# Mutating a minibinder against a DUF488 protein

The surface this binder covered on its target, a DUF488 domain-containing protein from Thermoactinomyces, was mostly loops with an adjoining helix. An isoleucine, a phenylalanine and a tryptophan offered hydrophobic contact, while lysines, an arginine and exposed backbone offered polar partners.

Target sequence: MYTSNFANVQKIIEAGLRPVAISIGLPKMYKGEHEFRLAPTWAMLKMPREEYDRLFLKKLASLDPVQLYQSLGEDAVLLCFEKHNDWCHRRLVAEWFESELGIVVPEFGFDRSETLPYCQCGTKKKDDDSDIQGSLF

Starting minibinder, 87 residues: NLELENLIEQAKFLAEYLREEVGEDVTEEEFVKVFKKFAVSEKDLQELKEIMREFFSSLPNIKEKPKETKKKAKKTLKKLRRLLKKQ

Folding the sequences together gives this model.
């Protein structure tokens, strides 16, 4: 299991892996799977990051990680819009699977050591991947 | 039923959005009734998935394009209510 962004969908498919969106929104051309249980809620999008993180962790705590992993499969690549190490809930989901299942969930195309802990993602740089908490789209 | 669980989560988001941003009097239970009643065959399940995909497609900036998002949400609501009547 990996995380990535929508820019890598073609490379993911070419690697024999399966793209699975966990963002709220989808790119126009994206026809792949959408696992909405791992997406943020509308209420979360209105919160500052501290409250967003607390609410999203609560949502994850209500889910069954074994069932979700069995459903998604080891070939799943969990997608959002944000660049590597930008603030995105996909790394929070990855750390949840890692801690609950004892697996490694790297960013696709990177070593696990190159990926920041979720709490360090998004060094508050102004890149154009959207500045809303909606950079989680 | 994992596909149904996924559709229910999408319905929760859509219902909350319609109530808070559009002012529609809707509940996720209304959509769950449609999904349970309509998703009898694989063909019908794929139709529901496509209706929901139409809403979420091209929504990367749901806060930045509220007029467009509201319009899509109302269109989606209309389609789902039409299915409930079709039975």
């Amino acid at each position: 299991m990996y995380t990535s962004n929508f820019a890598n969908v073609q490379k993911i498919i070419e690697a024999g892996l399966r793209p699975v969106a966990i963002s709220i929104g989808l790119p126009k051309m994206y026809k792949g799977e959408h696992e909405f249980r791992l997406a943020p809620t509308w209420a979360m999008l209105k919160m500052p990051r501290e409250e967003y993180d607390r609410l999203f962790l609560k949502k994850l705590a209500s889910l069954d990680p074994v069932q979700l992993y069995q459903s998604l499969g080891e070939d799943a690549v969990l997608l959002c819009f944000e660049k590597h190490n930008d603030w995105c809930h996909r790394r929070l989901v990855a750390e949840w699977f890692e801690s609950e299942l004892g697996i490694v969930v790297p960013e696709f195309g990177f070593d696990r050591s190159e990926t920041l802990p979720y709490c360090q993602c998004g060094t508050k740089k102004k890149d154009d991947d959207s500045d809303i908490q909606g950079s989680l789209f | 039923n994992l596909e149904l669980e996924n559709l229910i989560e999408q319905a929760k988001f859509l219902a909350e959005y319609l109530r808070e941003e559009v002012g529609e009097d809707v509940t996720e239970e209304e959509f769950v009734k449609v999904f349970k009643k309509f998703a009898v065959s694989e063909k019908d399940l794929q139709e529901l998935k496509e209706i929901m995909r139409e809403f979420f497609s091209s929504l990367p900036n749901i806060k930045e394009k509220p007029k467009e998002t509201k319009k899509k949400a109302k269109k989606t609501l209309k389609k789902l209510r039409r299915l409930l009547k079709k039975q």

The binder engaged through helices 1 and 3. Its Phe13 lay against target Ile24, Phe36, Thr41 and Trp42, and its Phe56 against target Ile24, His34 and Phe36. Each trial added mutations to the template, meaning the best design so far. All structures and binding outcomes here are computational estimates, and none was measured.

## Trial 1: F13L, E21I, S57D

This variant was predicted to bind far worse than the starting template, and could not be placed reliably on the target. Binder Phe13 and Glu21 had both touched target Trp42, while Ser57 only grazed a loop. Losing the aromatic ring is a plausible cause, though it was not tested alone.

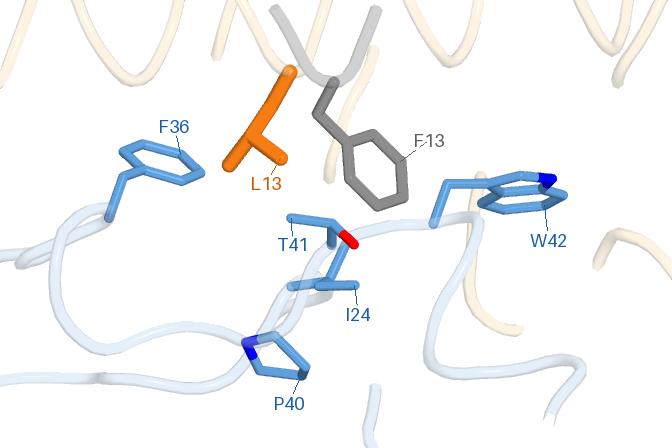
F13L beside target Ile24, Phe36 and Trp42, with the old side chain gray, the new one orange and target residues blue. Each close-up shows one of several predicted models, with close polar atoms joined by dashes; the text counts only contacts that most of the models share.

## Trial 2: E9P, Q10D, F13M

These mutations ranked far lower. The new Asp10 hydrogen-bonded to target His34, but Met13 lost target Ile24 and Thr41, and Pro9 lost target Phe36. Binder Glu5 and Asn6 also gave up their polar links, perhaps because proline, which cannot donate a backbone hydrogen bond, disturbed helix 1.

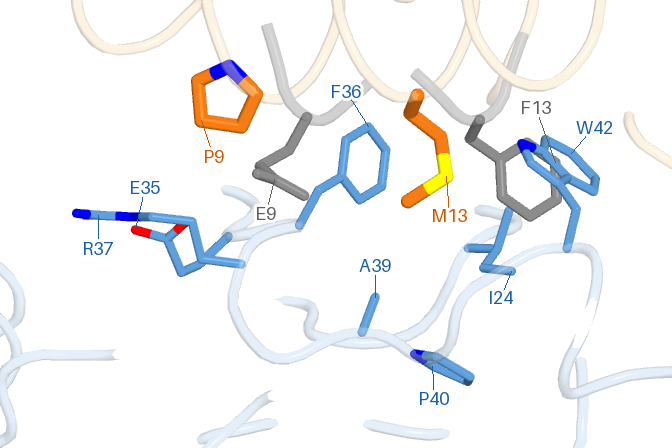
F13M and E9P near target Ile24, Phe36, Arg37 and Trp42.

## Trial 3: L2I, E9A, E16M

The design scored far below the template, with no dependable binding arrangement. Binder Glu9 had rested against target Phe36 and Arg37, and Glu16 against target Trp42. Removing two acids beside a surface bearing basic residues may have contributed.

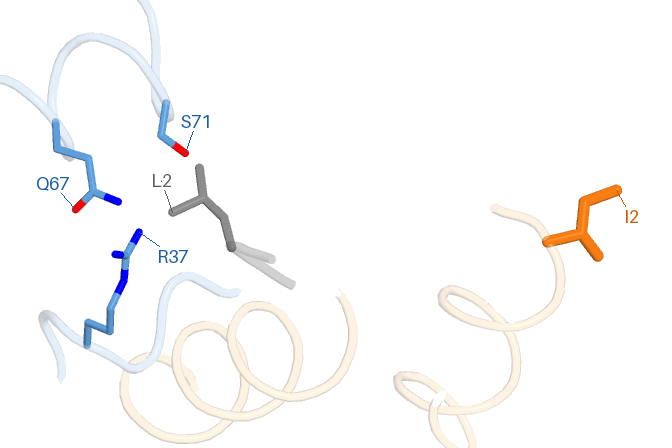
L2I laid onto the earlier design's pose, near target Arg37, Gln67 and Ser71.

## Trial 4: Y17R, F56A, K63H

This set was expected to hurt greatly, and left the binder's position uncertain. Alanine removed the Phe56 ring that had covered target Ile24, His34 and Phe36, probably leaving a gap. The other mutations replaced partners of target Trp42 and Leu45, so the blame may be shared.

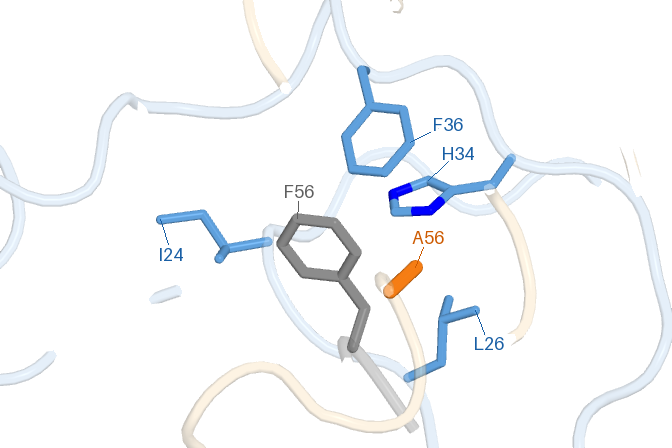
F56A with target Ile24, Leu26, His34 and Phe36.

## Trial 5: F13M, R53Q, I62P

Predicted binding was far worse. Met13 kept the ring's partners, Gln53 loosened the contact with target Lys31, and Pro62 touched target Phe137 as well as Trp42. These modest changes do not explain so large a drop, although flexible methionine may fill the site less well than a flat ring.

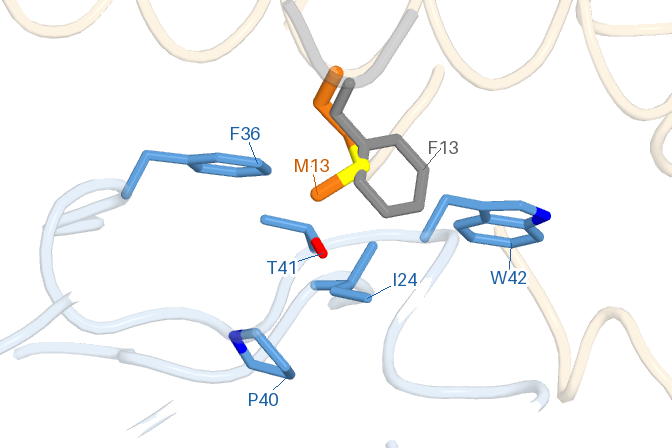
F13M among target Ile24, Phe36, Thr41 and Trp42.

## Trial 6: L2F, Y17R, S58E

The combination ranked far lower. Phe2 settled against target Ser71, Glu58 reached target Lys28, and Arg17 stayed on target Trp42. However, binder Ile62 left that tryptophan, and Lys63 lost its hydrogen bond to target Leu45. Charged arginine may be a poor substitute for tyrosine beside this hydrophobic patch.

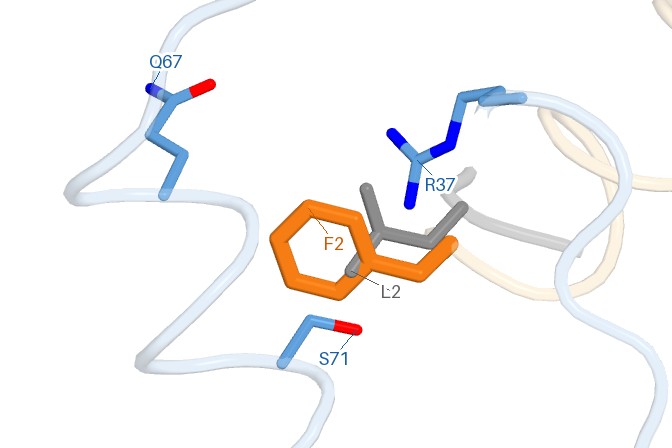
L2F near target Arg37, Gln67 and Ser71.

## Trial 7: F13Y, L59F, I62G

This variant scored below the template. Tyr13 preserved the original ring's contacts and Phe59 met target Gly25, but Gly62 had no side chain to offer target Trp42. The loss was milder than in earlier trials that changed binder Phe13, possibly because an aromatic ring remained.

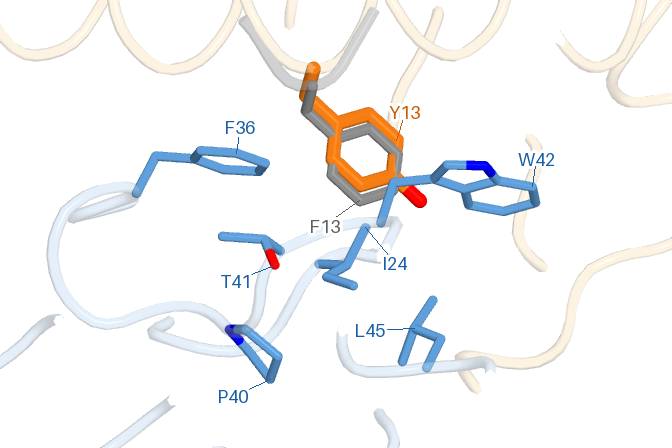
F13Y with target Ile24, Phe36, Trp42 and Leu45.

## Trial 8: N6W, F56I, P60M

Together these were predicted to bind far worse, and no trustworthy complex emerged. Binder Asn6 had hydrogen-bonded to the target backbone at His34 and Phe36, a role bulky tryptophan is unlikely to copy. Branched isoleucine also lacks the broad face of the Phe56 it replaced.

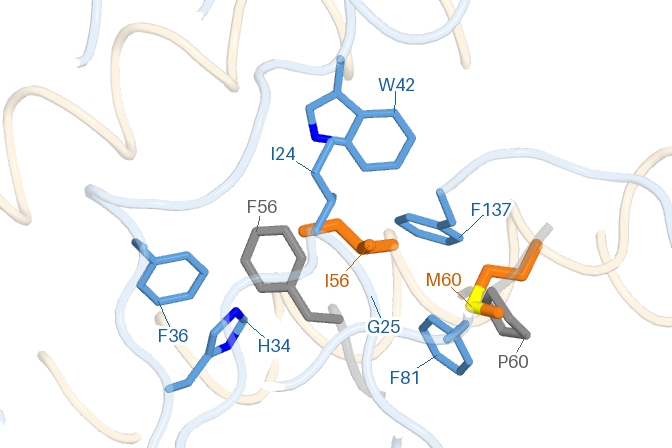
F56I and P60M with target Ile24, His34, Phe36 and Phe81.

## Trial 9: F13V, P60L, K63R

The result ranked far lower. Of the ring's former partners, little Val13 kept only target Phe36, and Arg63 lost the hold on target Leu45 and Ile132. Leu60 added contacts with target Leu26 and Pro27, evidently too little to compensate.

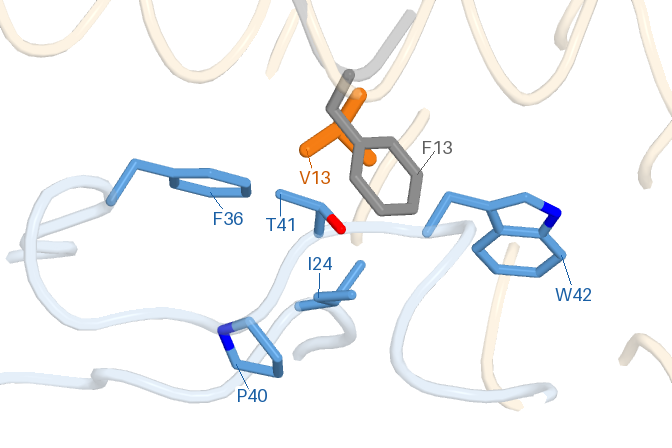
F13V facing target Ile24, Phe36, Thr41 and Trp42.

## Trial 10: L2Q, R53K, S57N

These mutations were expected to hurt. Gln2 and Asn57 made firmer contact with target Ser71 and Leu26, respectively. Meanwhile Lys53 only brushed target Lys31, and binder Phe56 slipped off target His34, losses that may have outweighed the gains.

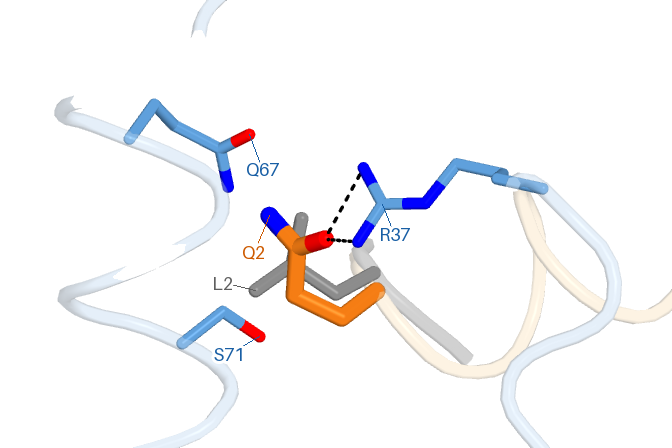
L2Q beside target Arg37, Gln67 and Ser71.

## Trial 11: E20G, S58K, P60A

This design was predicted to bind better, and all three mutations entered the template. Gly20 gave up the salt bridge to target Lys46, but binder Glu21 took it over. Lys58 lost serine's backbone hydrogen bond to target Leu26, and Ala60 sat against target Gly25, whereas proline had touched Phe81.

Replacing a rigid proline may have let helix 3 settle more comfortably, although no mutation was isolated.

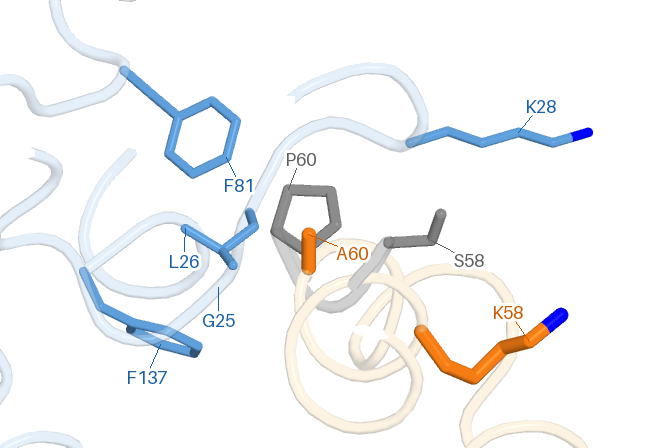
P60A and S58K near target Gly25, Leu26, Lys28 and Phe81.

## Trial 12: E5D, N6H, I62L

The variant scored far below the new template. His6 retained asparagine's backbone hydrogen bonds and Leu62 stayed on target Trp42, though it lost Phe137. Asp5, a carbon shorter than glutamate, no longer formed the salt bridge to target Arg37, suggesting that reach matters as well as charge. Binder Phe56 also lost packing against target Leu26 and His34.

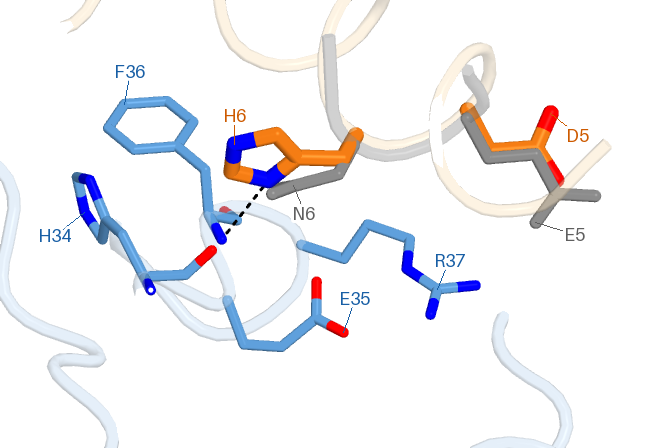
N6H and E5D along target His34, Glu35, Phe36 and Arg37.

## Trial 13: F13R, E21Q, R53H

This trio ranked far lower and gave no credible placement. Arg13 put a charge where phenylalanine had met the target's hydrophobic patch, and neutral Gln21 could not keep the salt bridge to target Lys46. Either could have been costly.

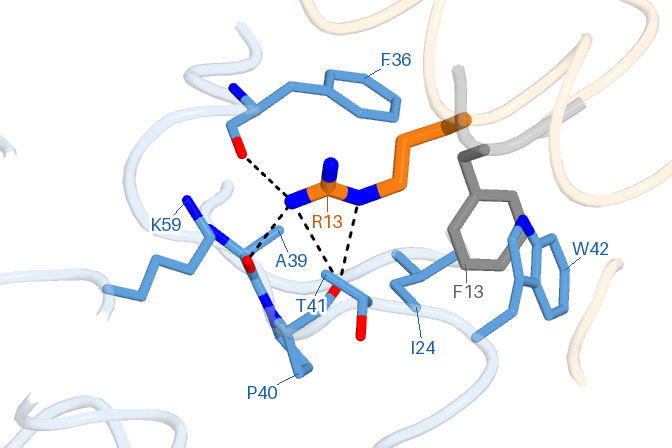
F13R with target Ile24, Phe36, Trp42 and Lys59.

## Trial 14: L2N, L59M, K63Y

These mutations scored above the template and were all carried forward. Where Leu2 had made no lasting contact, Asn2 hydrogen-bonded to target Arg37, Gln67 and Ser71, a polar cluster suited to an amide that both donates and accepts.

Met59 kept target Ile24 and extended to Trp42. Tyr63 lay against target Gln133 and Phe137, where lysine had only skimmed Ile132. Any of the three could have contributed.

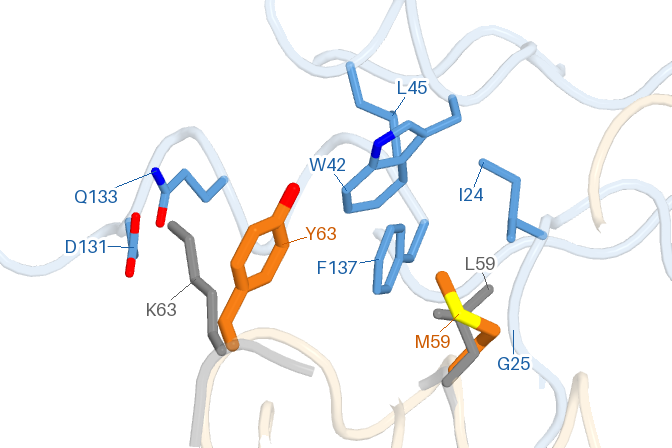
K63Y and L59M with target Ile24, Trp42, Gln133 and Phe137.

## Trial 15: E9L, A60P, Y63K

Binding was predicted to be far worse than for the updated template. Leu9 kept glutamate's neighbours, but target Arg37 lost its bonds to binder Asn2 and Glu5. The two reversions restored old contacts, Pro60 with target Phe81 and Lys63 with target Leu45, at the expense of target Gly25, Gln133 and Phe137. Binder Met59 also left target Ile24.

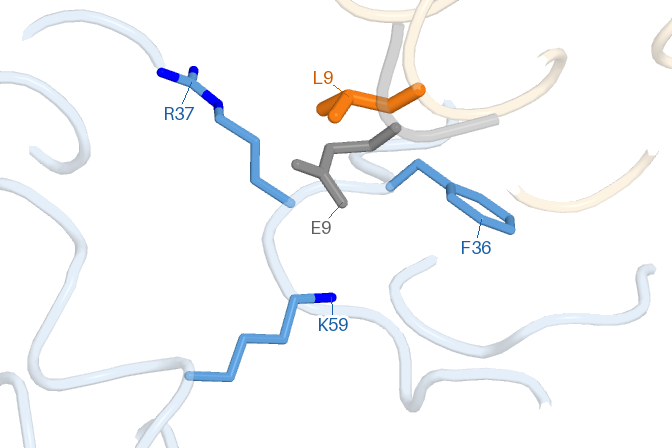
E9L beside target Phe36, Arg37 and Lys59.

## Trial 16: V40T, E50D, S57H

This design ranked about level with the template, which was retained. Unlike serine, His57 hydrogen-bonded to the target backbone at Leu26 and Pro27, and binder Arg53 gained bonds to target Tyr30 and Gly32. Thr40 and Asp50 made no consistent contact. The contacts leave unexplained why the extra bonds brought no net gain.

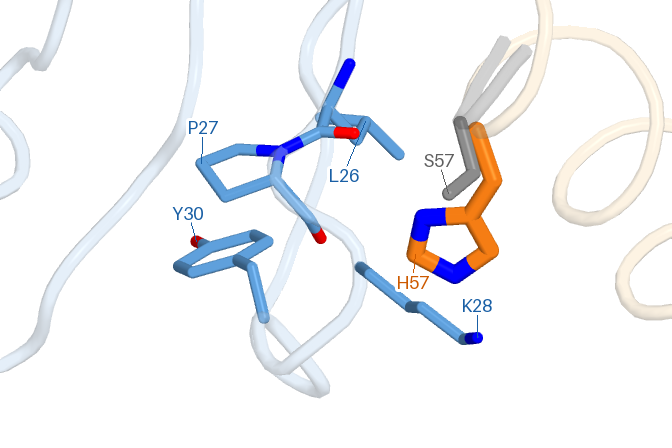
S57H near target Leu26, Pro27, Lys28 and Tyr30.

## Trial 17: A60P, Y63H, K72R

These changes were expected to hurt badly. Pro60 again traded target Gly25 for Phe81, His63 moved from target Gln133 and Phe137 to Trp42, and binder Met59 lost both its partners. Arg72 stayed off the interface. As in trial 15, helix 3 seemed to slide back toward its starting arrangement.

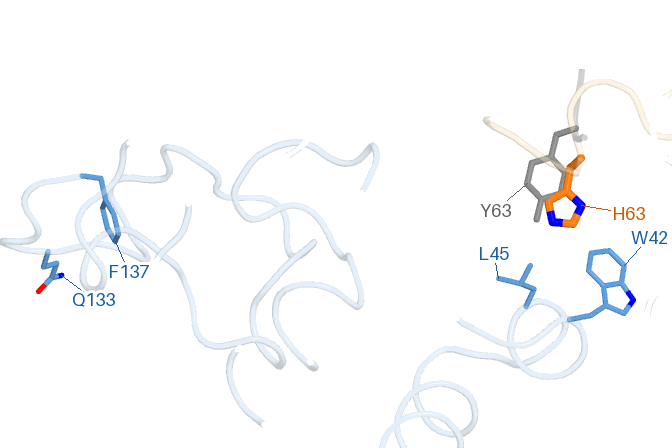
Y63H among target Trp42, Leu45, Gln133 and Phe137.

## Trial 18: E50Q, R53W, Y63F

The variant ranked lower. Trp53 spread across target Leu26, Tyr30 and Lys31, but Phe63 exchanged tyrosine's partners for target Trp42 and Leu45. Binder Glu21 lost its salt bridge and Met59 lost target Ile24. Tyrosine's hydroxyl may help position the ring, though the bulky new tryptophan could also have caused the shift.

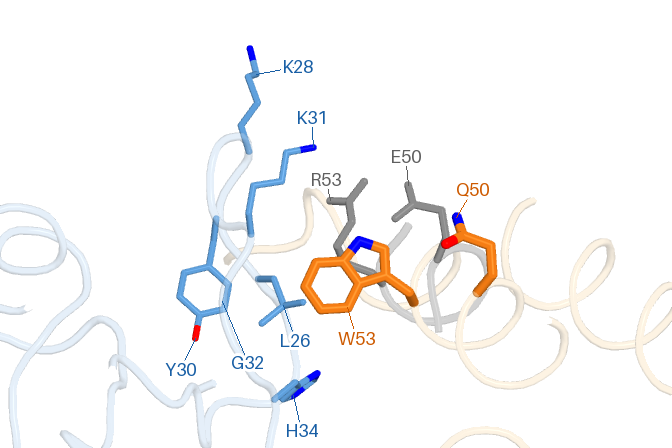
R53W and E50Q near target Leu26, Tyr30 and Lys31.

## Trial 19: E9D, F13L, E16Y

This set scored far below the template, with no reliable model of the complex. Leu13 again removed the central ring, Asp9 shortened a partner of target Phe36 and Arg37, and Tyr16 replaced a glutamate that had hydrogen-bonded to the target backbone at Trp42 and Ala43. Each plausibly weakened the fit of helix 1.

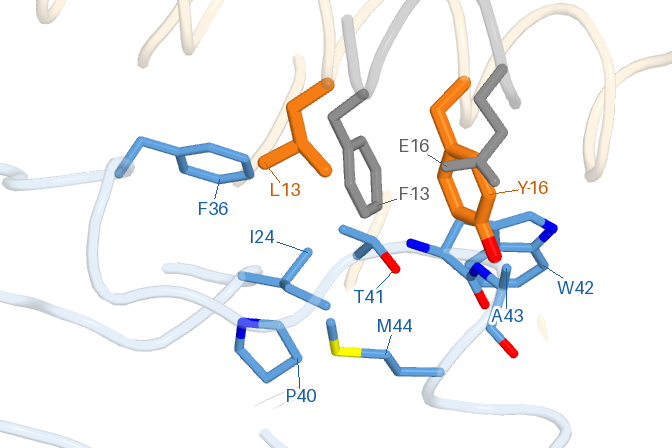
F13L and E16Y laid onto the earlier design's pose, with target Phe36, Trp42 and Ala43.

## The final design

The best design came from trial 14. Carrying L2N, E20G, S58K, L59M, P60A and K63Y, it ranked far higher than the start and had a confidently predicted interface.

Final sequence: NNELENLIEQAKFLAEYLRGEVGEDVTEEEFVKVFKKFAVSEKDLQELKEIMREFFSKMANIYEKPKETKKKAKKTLKKLRRLLKKQ

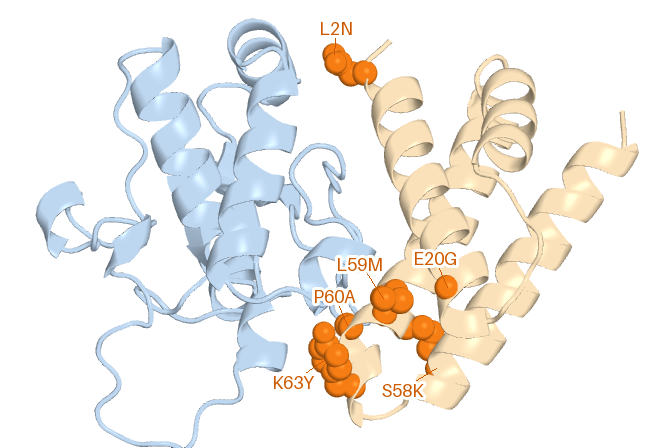
The whole final complex, with the target pale blue, the binder pale orange and side chains that differ from the start as orange spheres.

## What this target wants from a binder

Because mutations came in groups, preferences at single positions are inferences. The predictions favored phenylalanines at binder positions 13 and 56, together covering target Ile24, Phe36 and Trp42, with binder Tyr17, Met59 and Ile62 gathered around that tryptophan.

Along helix 1, they favored polar side chains of suitable reach: Asn2, Glu5 and Glu9 around target Arg37, Asn6 and Glu16 for exposed target backbone, and Glu21 for target Lys46. On helix 3, they favored a small Ala60 against target Gly25 and Tyr63 against target Gln133 and Phe137.

The predictions argued against replacing either phenylalanine, shortening the interface glutamates or putting proline into the contacting helices. Extra contacts with the target loop from Leu26 to Gly32 were not enough to lift a design, so the hydrophobic centre and its polar border deserve priority.